The target was an acyltransferase from Gammaproteobacteria.

Target sequence: MQGKGLIRLSDGCMLGVYPSANIYNGECYLEARSASATVDIGQQVYINNDAIIIADKSSISIGDNTLIGPRFICFDSNFHPLHPNKRLSSDYSCKPVRIGRNVFIGANVTVLQGVNIGDNSVIGAGSVISQDVPANVIVKAGLELAFFDLK

Starting minibinder sequence: DSAFLKLSVQPEKEGDNNIYNIKVRLKNGKIFPFTLYTNGKSIDVYSKDLKVKQLSKDIFEFTDKDGDKIRLRFTVSKNSIEIRKLEEFK

All structures and binding changes described here were computed predictions, not measurements.

## Trial 1

Mutating binder leucine 5 to histidine and asparagine 18 to leucine was predicted to reduce affinity. In the binder's first strand, Leu5 had packed against target Ile7 and made a backbone hydrogen bond with target Leu30, whereas histidine only grazed target Tyr29 and Leu30. In the second strand, Leu18 gave up the asparagine's hydrogen bond to target Asp11. Either loss could have mattered. The starting design remained the incumbent.

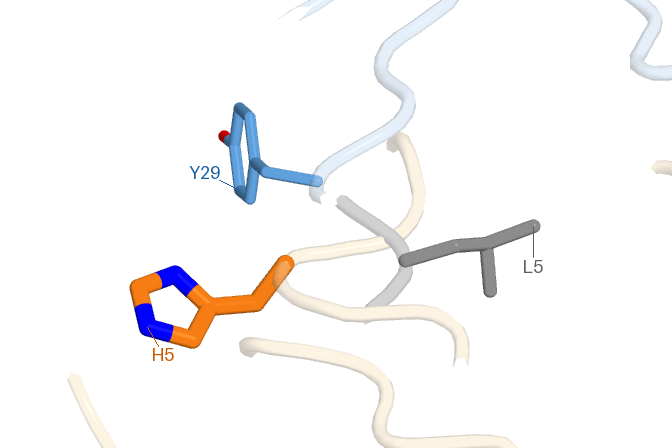
Leucine 5 to histidine near target Tyr29, with the old binder laid onto the new pose, the old side chain gray, the new one orange and the target blue. Here and below, any dashes link polar atoms that lie close in one sampled model; the text follows the consensus of the predictions, so the two can differ.

## Trial 2

Modeling suggested that, upon mutating valine 9 to leucine and glutamate 87 to glutamine, the binder lost much of its affinity. Binder Val9 had rested against target Met14 and paired its backbone with target Leu15, while binder Glu87 had only brushed target Met1. The variant could not be placed reliably, so a poor fit for the longer leucine was only a conjecture. Neither mutation was kept.

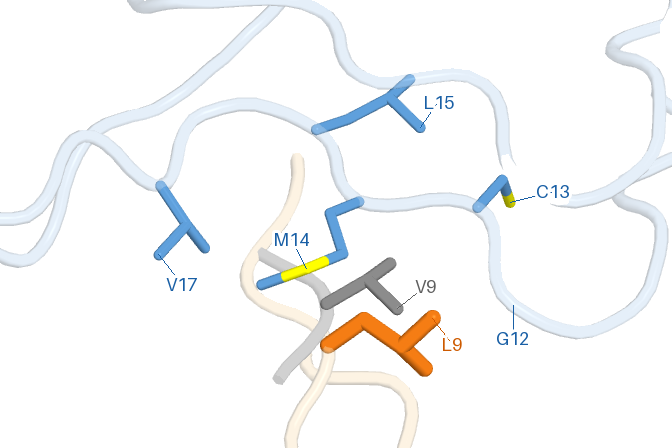
Valine 9 to leucine beside target Cys13, Met14 and Leu15.

## Trial 3

All told, the variant with isoleucine 83 to phenylalanine and leucine 86 to glutamine was predicted to bind more weakly. In the binder's eighth strand, Phe83 kept the backbone bond to target Ile7 and added packing against target Ile7 and Leu9. However, binder Leu7 lost its own contact with that leucine, so the ring may have displaced useful packing. Binder position 86, already peripheral, made no lasting contact as glutamine. The incumbent stood.

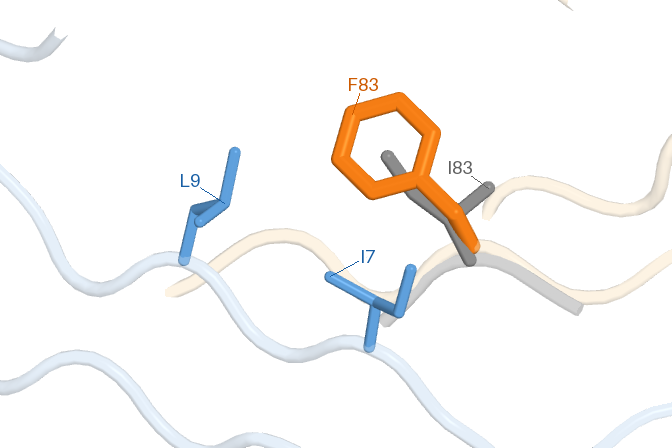
Isoleucine 83 to phenylalanine with target Ile7 and Leu9.

## Trial 4

With glutamate 82 to serine and leucine 86 to isoleucine in place, the binder was predicted to fall far short of the incumbent. Binder Glu82 had lain against target Leu6 and Arg8, forming a salt bridge with the arginine. Serine lacks both the reach and the charge, a plausible cause, though no dependable pose emerged and the mutations were not separated. Both were dropped.

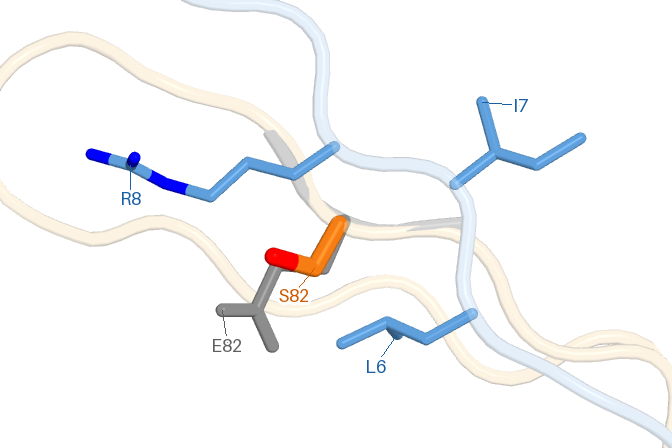
Glutamate 82 to serine with target Leu6, Ile7 and Arg8.

## Trial 5

Changing aspartate 1 to glutamate and phenylalanine 4 to asparagine was computed to be roughly neutral for affinity. In the binder's opening loop, position 1 scarcely engaged the target in either form. Binder Phe4 had packed against target Tyr29 and Glu31; asparagine hydrogen-bonded to target Glu31 and the backbone of Arg33. The pose shifted, moving binder Leu5's backbone bond from target Leu30 to Ala32. Polar contacts apparently compensated for the ring, but the incumbent was retained.

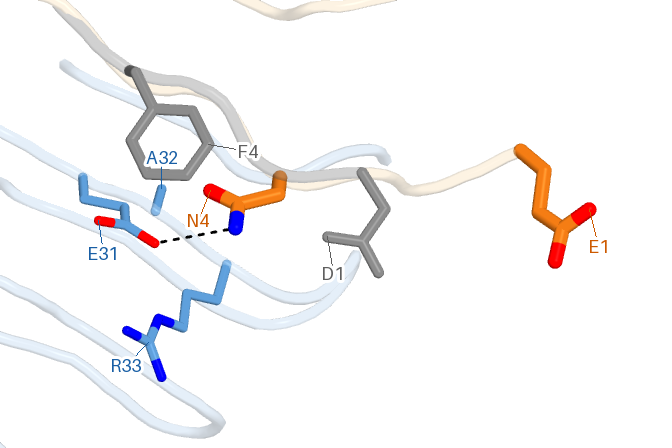
Phenylalanine 4 to asparagine and aspartate 1 to glutamate with target Glu31, Ala32 and Arg33, the old binder overlaid on the new pose.

## Trial 6

Upon mutation of leucine 7 to phenylalanine and glutamate 82 to threonine, the binder's modelled affinity fell sharply. Binder Leu7 had nestled against target Leu9 and Leu15, where a rigid ring might fit poorly, and threonine could not preserve the salt bridge to target Arg8. With no trustworthy pose, neither explanation could be checked. The incumbent was unchanged.

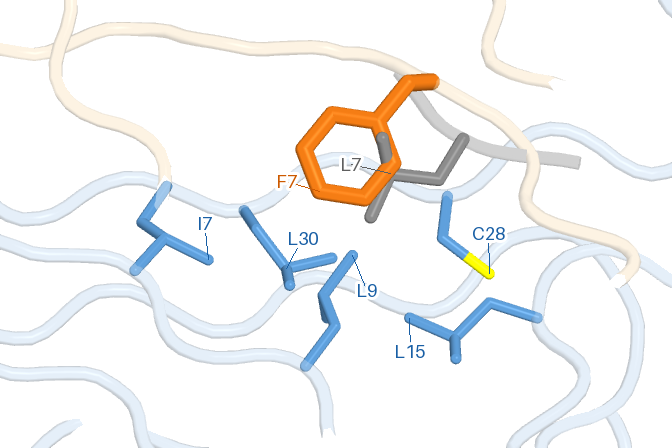
Leucine 7 to phenylalanine among target Ile7, Leu9, Leu15, Cys28 and Leu30.

## Trial 7

Overall, the variant carrying leucine 5 to histidine and isoleucine 81 to tyrosine was expected to bind more weakly. Binder His5 left target Ile7 for Tyr29, and its backbone paired with target Cys28 instead of Leu30. Binder Tyr81 kept the backbone bond to target Leu9 but traded packing there for a hydrogen bond to target Asp11. A second setback involving histidine suggested that position 5 preferred an aliphatic side chain. The pair was discarded.

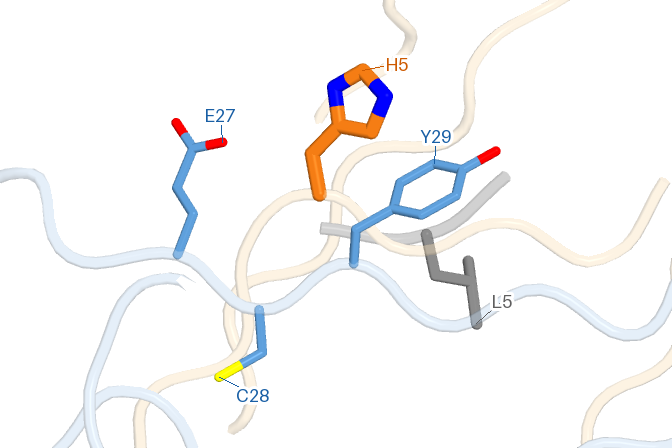
Leucine 5 to histidine with target Glu27, Cys28 and Tyr29, the old binder overlaid on the new pose.

## Trial 8

With valine 9 to isoleucine and glutamate 82 to glutamine, the modelled binder underperformed the incumbent by a wide margin and was set aside. Its placement was too uncertain to read contacts. Glutamine resembles glutamate without the charge, again implicating the salt bridge to target Arg8. Yet binder position 9, beside target Met14, had also been enlarged again, so the cause stayed ambiguous.

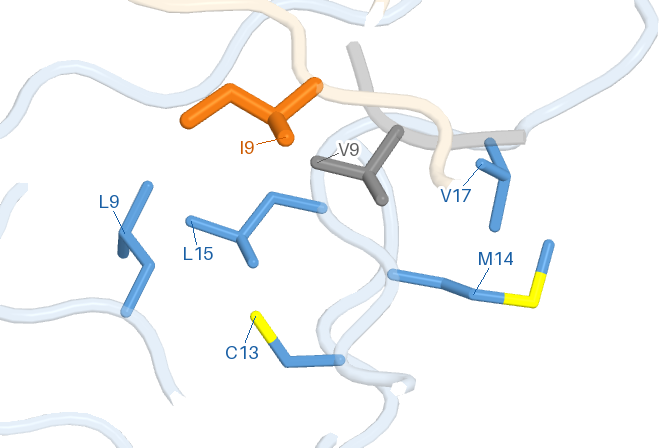
Valine 9 to isoleucine near target Leu9, Met14 and Leu15.

## Trial 9

Mutating proline 11 to serine and lysine 85 to histidine was predicted to enhance affinity greatly. Binder Pro11 had leaned on target Met14. Serine, which has the backbone NH that proline lacks, bonded to target Leu15's backbone through both its main chain and its hydroxyl. Binder His85 formed a backbone bond with target Lys4, which the lysine had only skimmed.

The pose shifted: binder Leu5 now paired with target Ala32, and binder Val9 with target Cys28 while packing against target Leu15 and Leu30. Extended pairing along both binder strands probably explained the gain, though neither mutation was isolated. This variant became the incumbent.

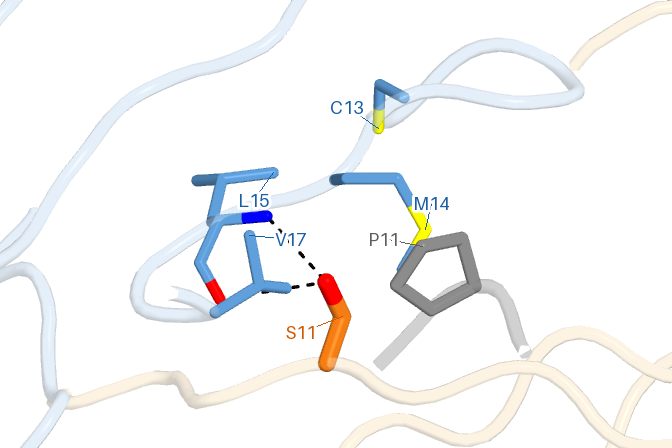
Proline 11 to serine near target Met14 and Leu15, the old binder overlaid on the new pose.

## Trial 10

Modeling suggested that the binder retained its affinity upon mutating tyrosine 20 to phenylalanine and arginine 73 to proline. Either ring at binder position 20 sat against target Leu9 and Cys13, so the hydroxyl seemed dispensable. Binder Arg73 had only a glancing contact with target Met1 to lose. Neither mutation was carried forward.

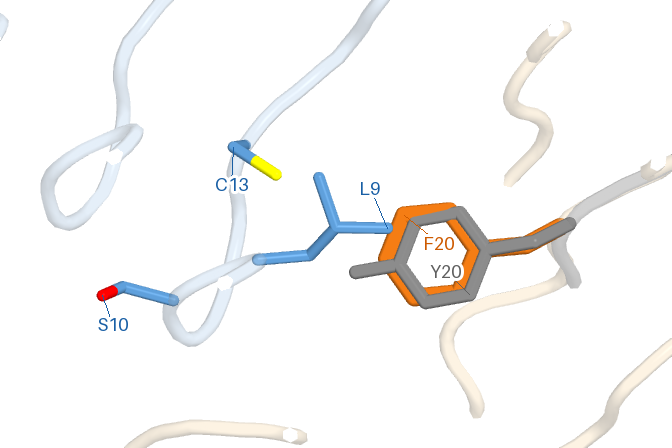
Tyrosine 20 to phenylalanine with target Leu9, Ser10 and Cys13.

## Trial 11

Taken together, leucine 5 to tyrosine and valine 9 to asparagine weakened predicted binding. Binder Leu5 had packed against target Leu6 and Ile7, and binder Val9 against target Leu15, Cys28 and Leu30. In a shifted pose, both replacements hardly reached the target and lost their backbone bonds. These largely nonpolar patches seemed ill suited to a bulky phenol and a polar amide. The incumbent stayed.

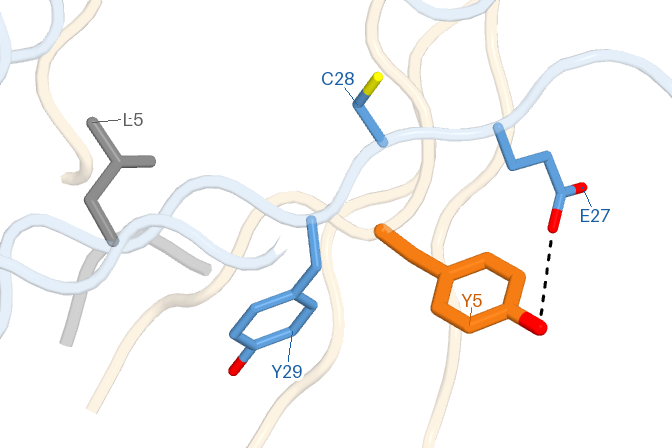
Leucine 5 to tyrosine with target Glu27, Cys28 and Tyr29, the old binder overlaid on the new pose.

## Trial 12

With valine 9 to threonine and isoleucine 81 to serine in place, the binder was predicted to match the incumbent, and did not replace it. Binder Thr9 kept the contact with target Leu15 and the backbone bond to target Cys28. Threonine shares valine's size and branching, so shape may have mattered more than polarity. Binder Ser81 lost the packing against target Leu9 but preserved the backbone bond.

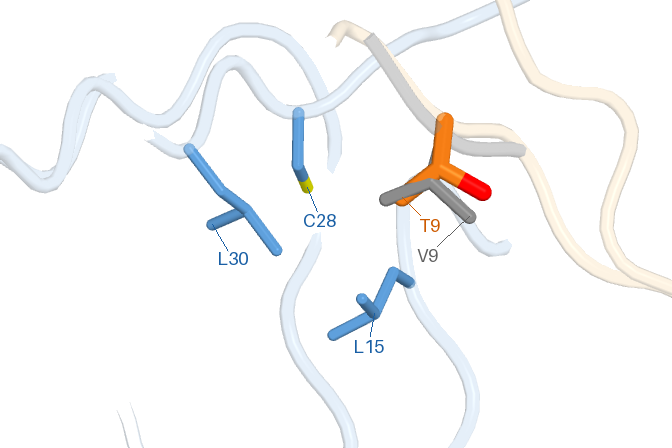
Valine 9 to threonine with target Leu15, Cys28 and Leu30.

## Trial 13

Changing serine 8 to glycine and serine 11 to aspartate was computed to reduce affinity severely. Binder Gly8 lost the serine's contact with target Glu27, and binder Asp11 lay against target Met14 without the hydrogen bonds to target Leu15. Glycine and aspartate are both poor strand formers, which may have loosened the pairing. Both were rejected.

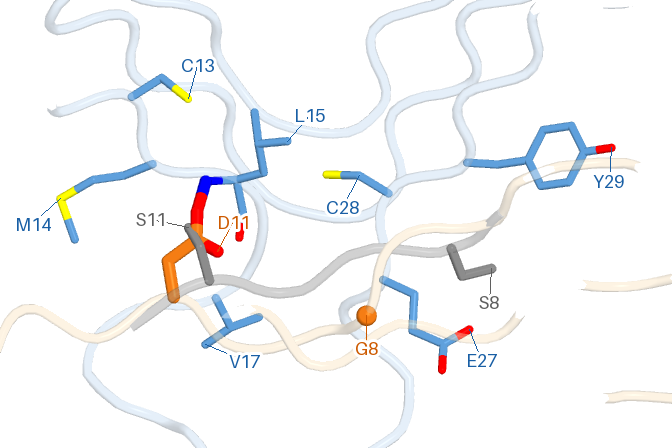
Serine 11 to aspartate and serine 8 to glycine near target Met14, Leu15, Glu27 and Cys28.

## Trial 14

Modeling indicated that the binder lost affinity upon mutating leucine 5 to tyrosine and tyrosine 20 to glutamine. Binder Tyr5 settled against target Lys4, giving up the packing with target Leu6 and Ile7 and the backbone bond to target Ala32. Binder Gln20 still touched target Leu9 and hydrogen-bonded to target Cys13's backbone. Position 5 seemed the likelier cause, given its earlier replacements. The incumbent held.

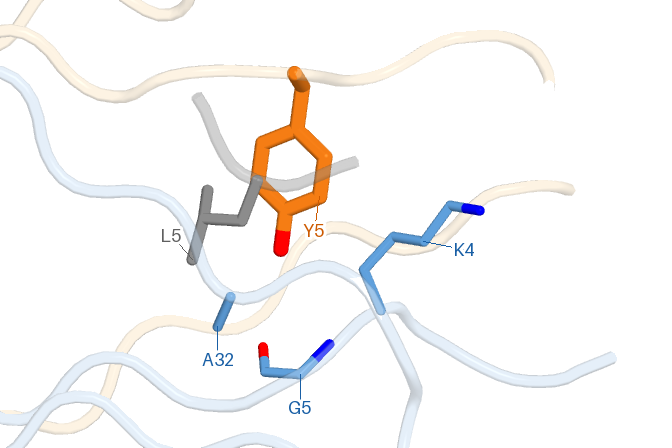
Leucine 5 to tyrosine with target Lys4, Gly5 and Ala32, the old binder overlaid on the new pose.

## Trial 15

All told, the variant with phenylalanine 4 to serine and histidine 85 to valine was predicted to bind more strongly. Binder Ser4 stayed against target Arg33 and added a hydrogen bond to its backbone. Binder Val85 preserved the backbone bond to target Lys4. The added bond, valine's preference for strands, or both may have outweighed losses that included binder Arg25's salt bridge to target Glu27. Both mutations joined the incumbent.

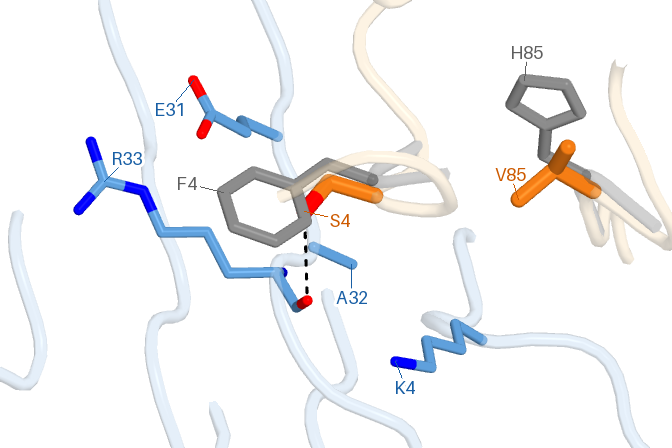
Phenylalanine 4 to serine and histidine 85 to valine with target Lys4, Glu31, Ala32 and Arg33.

## Trial 16

With alanine 3 to isoleucine and glutamine 10 to methionine, the binder was predicted to trail the incumbent. Binder Ile3 lost the alanine's contact with target Lys4. Binder Gln10 had lain against target Tyr18, Gly26 and Glu27, whereas methionine met target Met14 and Val17. The pose shifted, returning binder Leu5's backbone bond to target Leu30 and parting binder Ser4 from target Arg33. The greasier side chains may have encouraged a poorer strand alignment. Neither was kept.

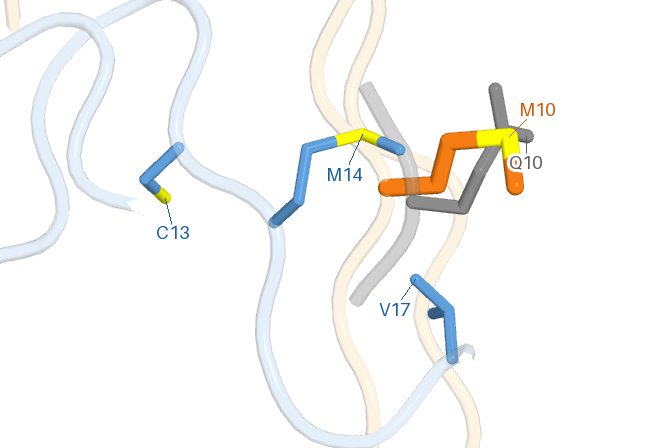
Glutamine 10 to methionine with target Cys13, Met14 and Val17, the old binder overlaid on the new pose.

## Trial 17

Mutating lysine 23 to tyrosine and leucine 86 to isoleucine was predicted to leave affinity about the same. In the binder's second strand, Tyr23 replaced the salt bridge to target Glu27 with packing on that residue, suggesting the charge was not essential. Binder position 86 remained at the fringe, near target Gly3. The incumbent was retained.

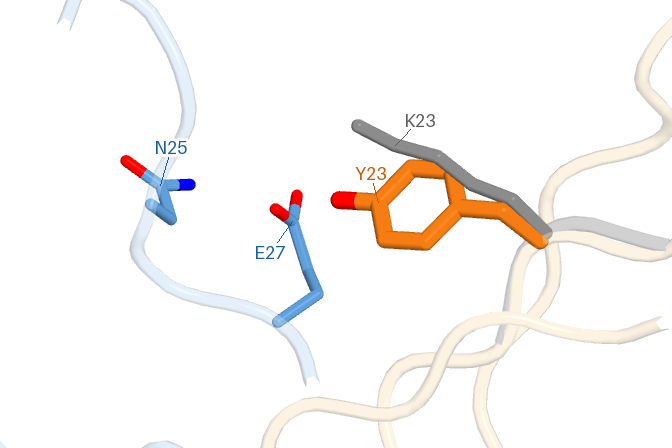
Lysine 23 to tyrosine with target Asn25 and Glu27.

## Trial 18

Upon mutation of leucine 7 to lysine and lysine 13 to phenylalanine, the binder lost much of its modelled affinity. Binder Leu7 had packed against target Ile7 and Leu30 and paired with the latter's backbone. Lysine held no stable contact, and binder Leu5 also let go of target Ile7 and Ala32. A charge was probably unwelcome on this hydrophobic patch, and binder Phe13's new contact with target Met14 did not compensate. Both mutations were dropped.

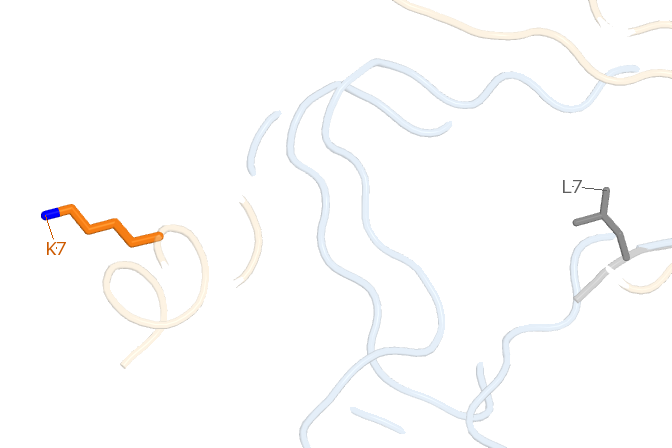
Leucine 7 to lysine, with the old binder overlaid on the new pose.

## What the predictions favored

The best design came from trial 15 and was predicted to bind far better than the start, with a confidently modelled interface. It carried phenylalanine 4 to serine, proline 11 to serine and lysine 85 to valine.

Final sequence: DSASLKLSVQSEKEGDNNIYNIKVRLKNGKIFPFTLYTNGKSIDVYSKDLKVKQLSKDIFEFTDKDGDKIRLRFTVSKNSIEIRVLEEFK

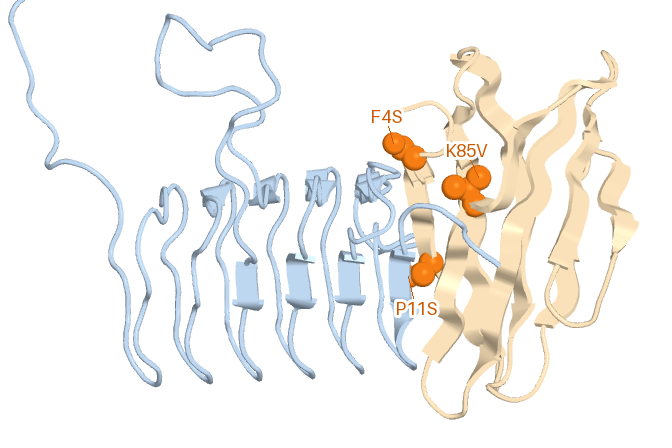
The final complex, with the target pale blue, the binder pale orange and side chains that differ from the start as orange spheres.

The predictions favored backbone pairing along two binder strands: positions 5, 7, 9 and 11 with target Ala32, Leu30, Cys28 and Leu15, and positions 81, 83 and 85 with target Leu9, Ile7 and Lys4. Since mutations came in pairs, individual side-chain preferences remained inferences.

On the binder, they favored leucines at 5 and 7 against the hydrophobic surface around target Ile7, compact valine or threonine at 9, and glutamate at 82 opposite target Arg8. Serines at 4 and 11, each bonding to target backbone, accompanied the gains, as did histidine and then valine at 85. Phenylalanine at 20, tyrosine at 23 and serine at 81 were tolerated.

They disfavored rings at binder positions 5, 7 and 83, a positive charge at 7, larger side chains at 9 and loss of the charge at 82. Poor strand formers at 8 and 11, and greasier residues at 3 and 10, also went with weaker predicted binding.